# Reading a Minibinder Interface on a Ricin B Lectin Domain

The binder covered a patch of surface loops on a Streptomyces ricin B lectin domain-containing protein. The patch offered a hydrophobic area built around a phenylalanine and a leucine, bordered by threonines, asparagines and an arginine. The binder was a helical miniprotein of 63 residues. Every structure and binding outcome described here came from computational prediction, and none was measured.

Target sequence: MRRLLTAAAAGAAALGLLGPVTAAHSAPAKAPAQARAQAQAPAAVGQYIWNLHANGEFCLTPKGNGKANGTIVTLWTCTDTAPQRWHRDSRDRLVNDASGKCLTPQGNAYNTNGAVLTLWTCGTNDSQEWSSKTRTLLHAHSFKAITPKGGSVANGVYATLWTNNAYSYQTWGLTGR

Starting binder: MDFKELMRKYFEKNLKKSKDPEAFKYLFEDVIDYLEFMEKKGASEEDKAETAKAFLKQFKKLL

In the starting model, binder Phe37 on helix 2 lay against target Ser131, Leu138, Ala140 and Phe143. Binder Met38, Lys41 and Ala43 also gathered around Phe143, while binder Asp30 formed a salt bridge with target Arg135. Helix 3 rested on target Asn165 and Ala166. Each step made one mutation in the current lead, the best binder up to that point, and was judged against it.

## Step 1: p.Gln58Tyr

Binder Gln58, on helix 3 against target Ala166, became tyrosine. The predicted binding call was weakened relative to the current lead. The variant could not be placed reliably on the target, so its contacts were unknown. A rigid ring may have fitted poorly where a flexible amide had been.

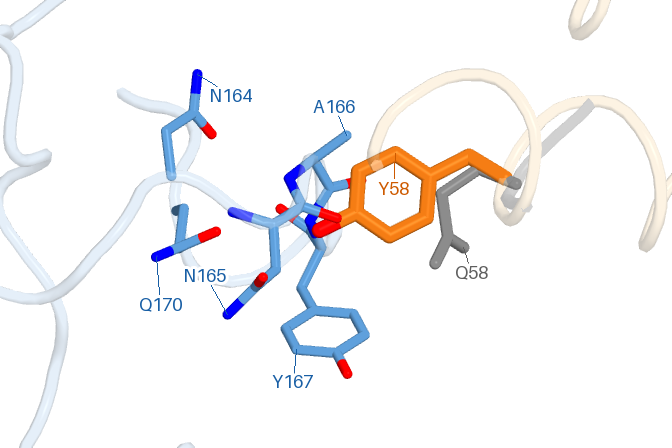
Close-up of p.Gln58Tyr laid onto the earlier pose, with the old side chain gray, the new one orange, and target residues including Asn165, Ala166 and Tyr167 blue. Here and below, any dashes link polar atoms that lie close in one sampled model; the text goes by what most predictions agree on, which may be fewer bonds.

## Step 2: p.Gln58Trp

The same glutamine beside target Ala166 became tryptophan. With p.Gln58Trp in place, the binder was predicted to bind worse. No dependable arrangement emerged, possibly because the bulky indole was also hard to accommodate against this loop.

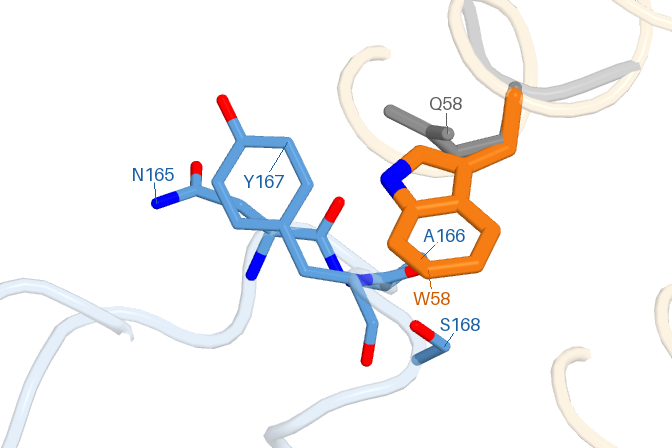
The p.Gln58Trp variant laid onto the earlier pose, beside target Asn165 to Ser168.

## Step 3: p.Leu27Val

Binder Leu27, on helix 2 and without consistent target contact, became valine. When p.Leu27Val was modeled, the complex was destabilized, and the binder's position became uncertain. Contacts did not explain this, although valine's lower preference for helices might have affected the binder's own fold.

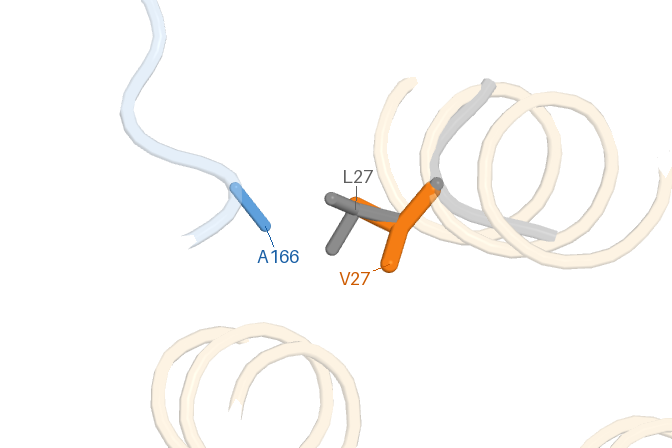
The p.Leu27Val variant laid onto the earlier pose, with target Ala166.

## Step 4: p.Asp47Gln

Binder Asp47 on helix 3, which only grazed target Phe143, became glutamine. The resulting binder was expected to grip the target more firmly, and it became the current lead. Gln47 packed against Phe143, and the binder shifted on the target. A longer, neutral side chain probably suited the aromatic ring better than a short carboxylate, which is costly to remove from water.

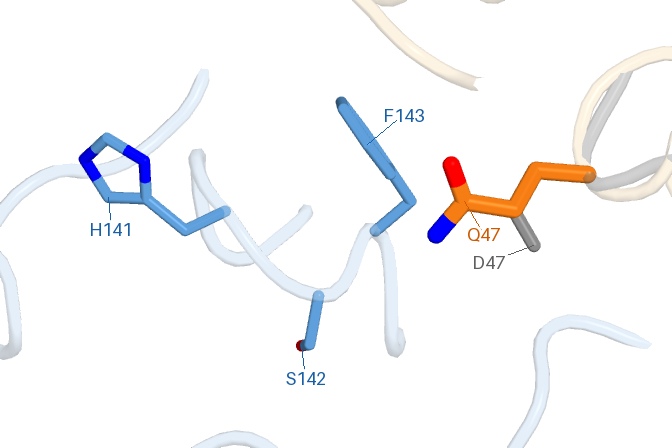
Close-up of p.Asp47Gln with target His141, Ser142 and Phe143, the old binder laid onto the new pose.

## Step 5: p.Ala54His

Binder Ala54, on helix 3 against target Asn165, became histidine. This mutation greatly weakened predicted binding. The model gave no trustworthy placement; perhaps the helix passed so close to the target that a methyl group fitted and an imidazole ring did not.

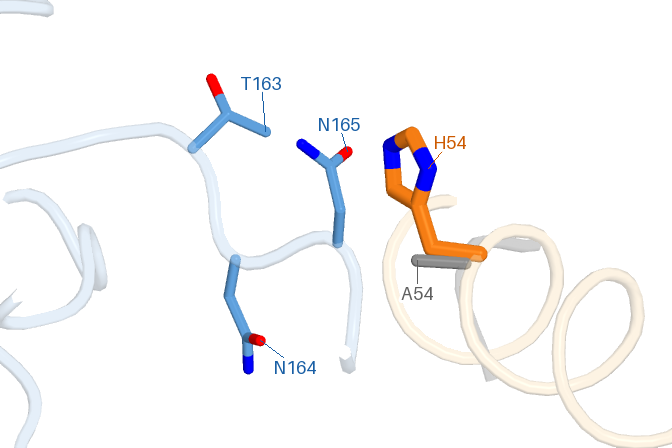
Close-up of p.Ala54His with target Thr163, Asn164 and Asn165.

## Step 6: p.Gln58Tyr

Tyrosine replaced binder Gln58 again, now in the lead carrying Gln47. Here Gln58 hydrogen-bonded to the backbone of target Asn165 and touched Ala166 and Tyr167. The computed consequence was much worse binding, with no reliable docking. Ring bulk may have been responsible, although the loss of the amide could not be separated from it in this step.

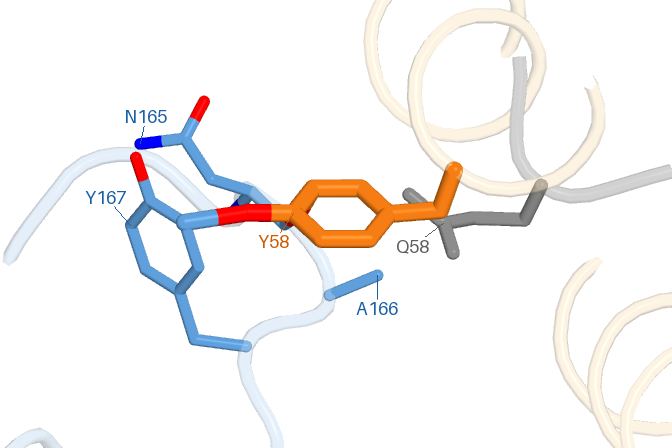
Close-up of p.Gln58Tyr with target Asn165, Ala166 and Tyr167.

## Step 7: p.Gln47Ile

Binder Gln47, resting on target Phe143, became isoleucine. The modeled call on binding was weaker than for the current lead. Ile47 still touched Phe143, though the binder moved. Hydrophobic contact alone was apparently insufficient, and a side chain branched next to the backbone may have met the ring less comfortably.

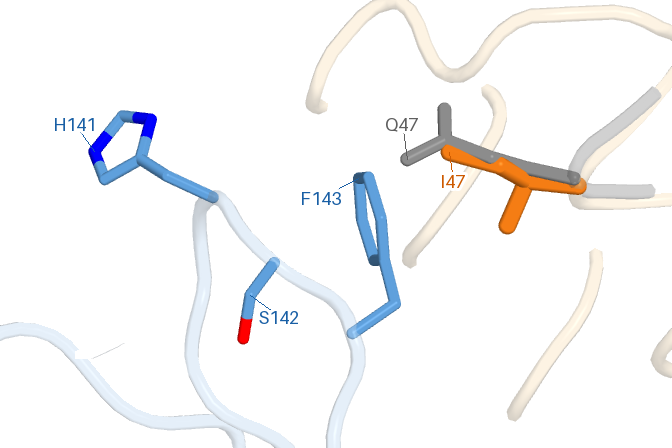
Close-up of p.Gln47Ile with target His141, Ser142 and Phe143.

## Step 8: p.Phe55Tyr

Binder Phe55, on helix 3 against target Ala166, became tyrosine. With this mutation in place, the binder was predicted to bind better, and Tyr55 was carried forward with Gln47. The ring kept its Ala166 contact while the binder repositioned. Binder Tyr34 gained a hydrogen bond to the backbone of target Thr136 and lost contact with Asn164. The added hydroxyl plausibly favored a different seating against this polar part of the surface.

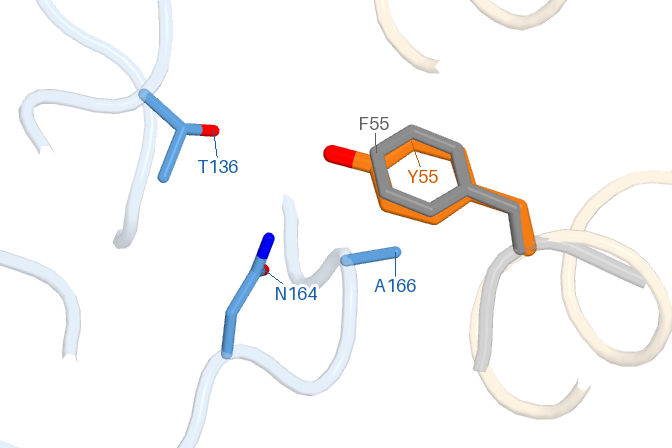
Close-up of p.Phe55Tyr with target Thr136, Asn164 and Ala166.

## Step 9: p.Glu50Thr

Binder Glu50 on helix 3, in marginal contact with target Thr163, became threonine. In the model, the complex was destabilized. Thr50 made no lasting target contact, the binder shifted, and binder Asp33 came against target Lys133. These contacts offered no clear explanation; threonine may simply have supported the helix less well than glutamate.

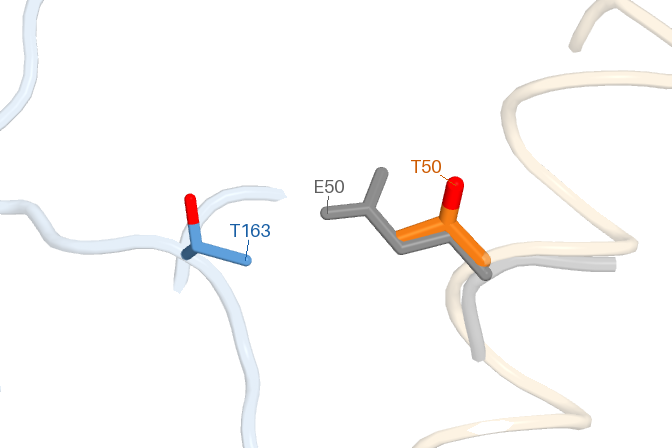
Close-up of p.Glu50Thr with target Thr163.

## Step 10: p.Gln58Ile

Binder Gln58, which in this lead lay against target Ala166, became isoleucine. This yielded a binder expected to grip far less firmly. Its bound position was unresolved. Since isoleucine is much smaller than the aromatic replacements, shape or polarity probably mattered here as well as size.

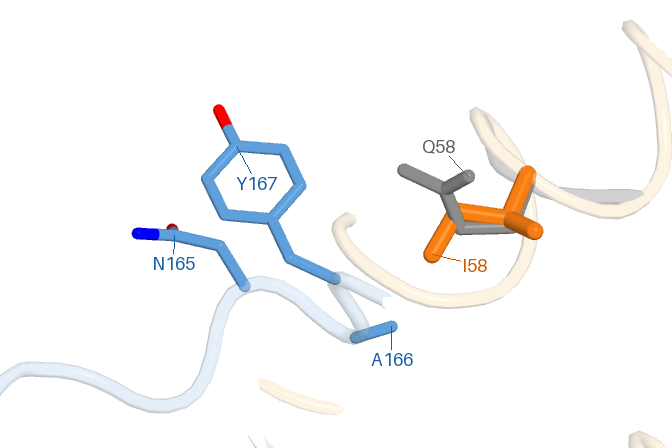
The p.Gln58Ile variant laid onto the earlier pose, beside target Asn165, Ala166 and Tyr167.

## Step 11: p.Gln58Lys

Lysine next replaced binder Gln58 at its contact with target Ala166. The mutation sharply weakened predicted binding and left no credible placement. Lysine is flexible, so its length or its positive charge beside an uncharged stretch of loop was a possible cause.

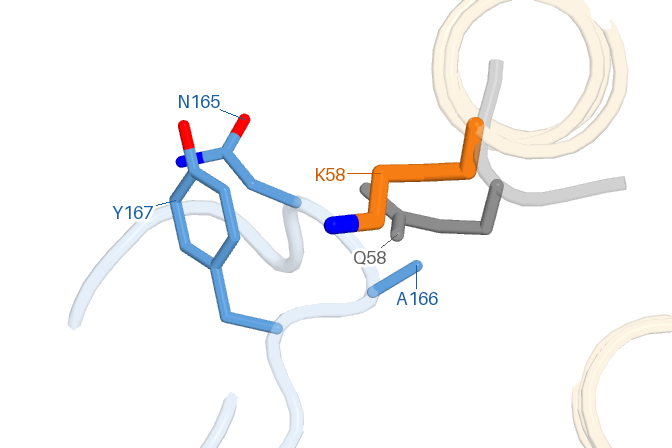
Close-up of p.Gln58Lys with target Asn165, Ala166 and Tyr167.

## Step 12: p.Gln47Thr

Binder Gln47, against target Phe143, became threonine. As a consequence, computed binding worsened. Thr47 retained the Phe143 contact, as isoleucine had. Both residues branch at the beta carbon, suggesting that unbranched glutamine offered better reach or a more stable helix.

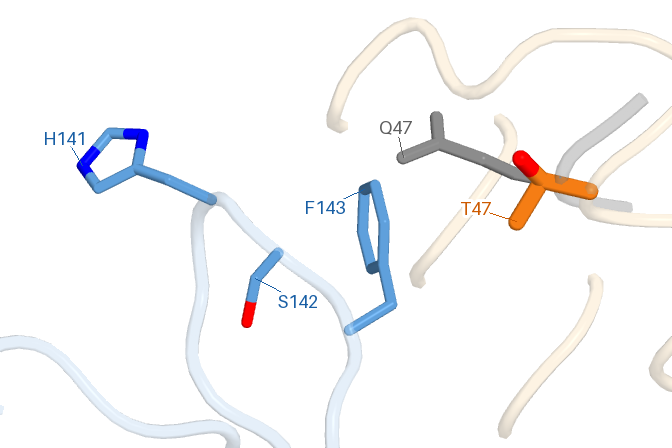
Close-up of p.Gln47Thr with target His141, Ser142 and Phe143.

## Step 13: p.Tyr34Val

Binder Tyr34 on helix 2 became valine. The tyrosine had touched target Thr134, Thr136 and Leu138 and hydrogen-bonded to the backbone and side chain of Thr136. The predicted binding call was greatly improved, and this variant became the current lead.

Val34 kept the contacts with Thr134 and Leu138. Binder Asp30 gave up its salt bridge to target Arg135 and instead hydrogen-bonded to the backbones of Arg135 and Thr136 and to the Thr136 side chain. Removing the large ring probably let Asp30 engage the loop directly. A residue with many contacts could thus have stood in the way of a better arrangement.

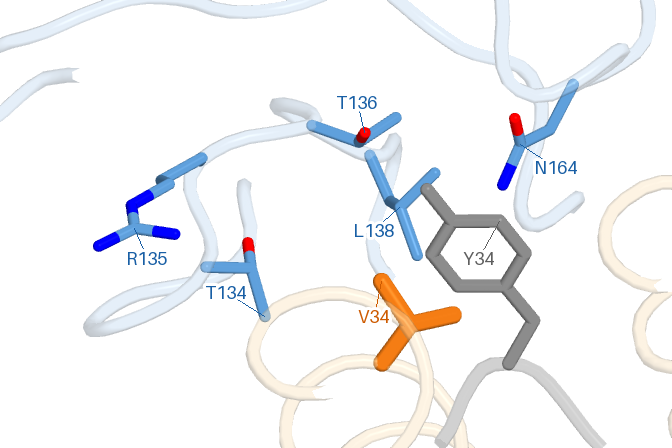
Close-up of p.Tyr34Val with target Thr134, Arg135, Thr136 and Leu138.

## Step 14: p.Tyr26Trp

Binder Tyr26 on helix 2, which lay against target Arg135 and Thr171 and hydrogen-bonded to the latter, became tryptophan. With Trp26 in place, the binder was predicted to bind about equally well, and the lead kept tyrosine. Trp26 touched both residues and also target Leu52. The Thr171 hydrogen bond disappeared, while the Trp26 backbone bonded to Arg135, so gains and losses may have balanced.

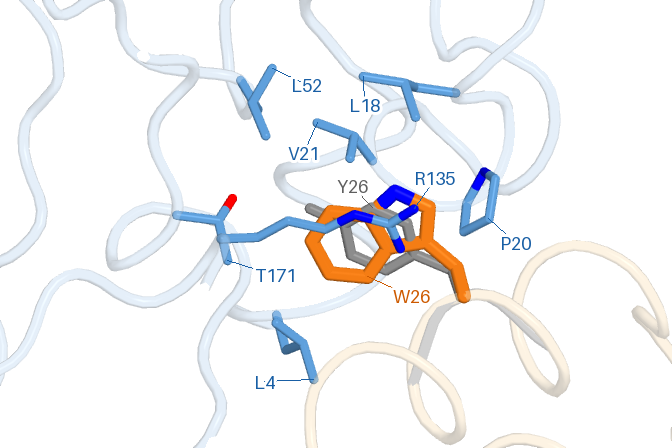
Close-up of p.Tyr26Trp with target residues including Leu52, Arg135 and Thr171, the old binder laid onto the new pose.

## Step 15: p.Glu29Tyr

Binder Glu29 on helix 2, salt-bridged to target Arg135, became tyrosine. When modeled, the complex was essentially unaffected, and the mutation was not kept. Tyr29 made no persistent target contact. The salt bridge probably contributed little, as is common for charge pairs exposed to water.

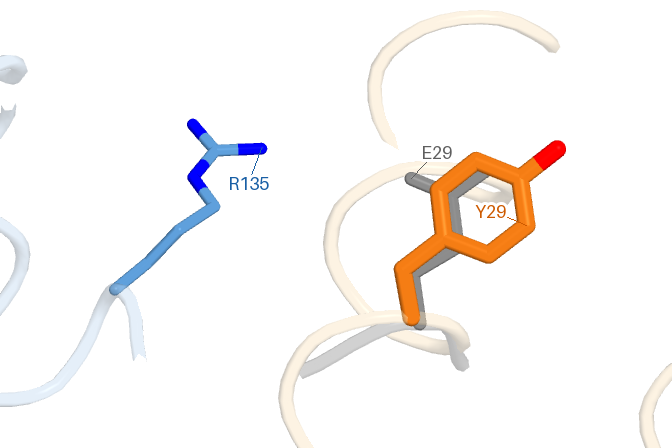
Close-up of p.Glu29Tyr with target Arg135.

## Step 16: p.Gln58Ala

Binder Gln58, now hydrogen-bonded to the backbone of target Asn165 and touching Ala166 and Tyr167, became alanine. The variant was expected to grip about as firmly as the current lead, which was retained. Ala58 only brushed Ala166. Glutamine's contacts therefore seemed dispensable, and the earlier replacements may have suffered mainly from the bulk, branching or charge they introduced. Those, however, had been made in earlier leads.

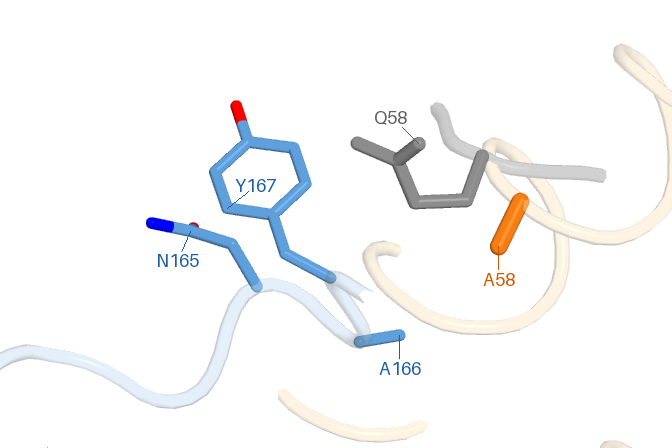
Close-up of p.Gln58Ala with target Asn165, Ala166 and Tyr167.

## Step 17: p.Ala43Met

Binder Ala43, in the loop between helices 2 and 3 and against target Phe143, became methionine. The mutation weakened predicted binding. Met43 touched Phe143, but binder Gln47 no longer did, suggesting that the longer side chain crowded its neighbor away from the ring.

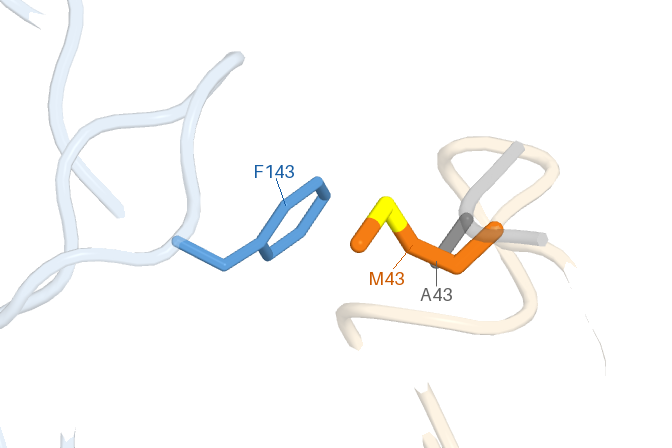
Close-up of p.Ala43Met with target Phe143.

## The final design

The best design came from step 13 and carried p.Tyr34Val, p.Asp47Gln and p.Phe55Tyr. It was predicted to bind far better than the starting binder, and its interface was modeled with confidence.

Final binder: MDFKELMRKYFEKNLKKSKDPEAFKYLFEDVIDVLEFMEKKGASEEQKAETAKAYLKQFKKLL

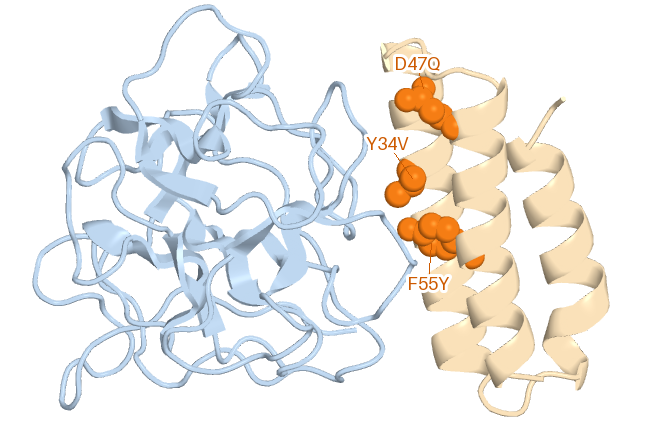
The whole final complex, with the target pale blue, the binder pale orange, and the side chains that differ from the start as orange spheres.

## What this target wanted from a binder

The predictions favored a close-fitting collar around target Phe143, formed by binder Phe37, Met38, Lys41, Ala43 and Gln47, with Lys41 also salt-bridged to target Glu129. The first three were never varied, so their roles rested on modeled contacts alone. Position 43 did better with small alanine than with methionine, and position 47 did best with long, neutral, unbranched glutamine.

Along target Thr134 to Leu138, the models favored a compact hydrophobic residue at binder position 34, with Asp30 hydrogen-bonding to the loop. Either tyrosine or tryptophan served at position 26, and the Glu29 salt bridge appeared optional. On helix 3, tyrosine was preferred at position 55, where in the final model it touched target Ala166 and hydrogen-bonded to Thr136 and Asn164. Alanine suited position 54, and glutamine or alanine suited position 58.

The predictions disfavored histidine at binder position 54, aromatic residues, isoleucine or lysine at 58, the large tyrosine ring at 34, and aspartate at 47. They also disfavored the beta-branched replacements tried at 27, 47 and 50, even though valine was favored at 34, where it lay against target Thr134 and Leu138.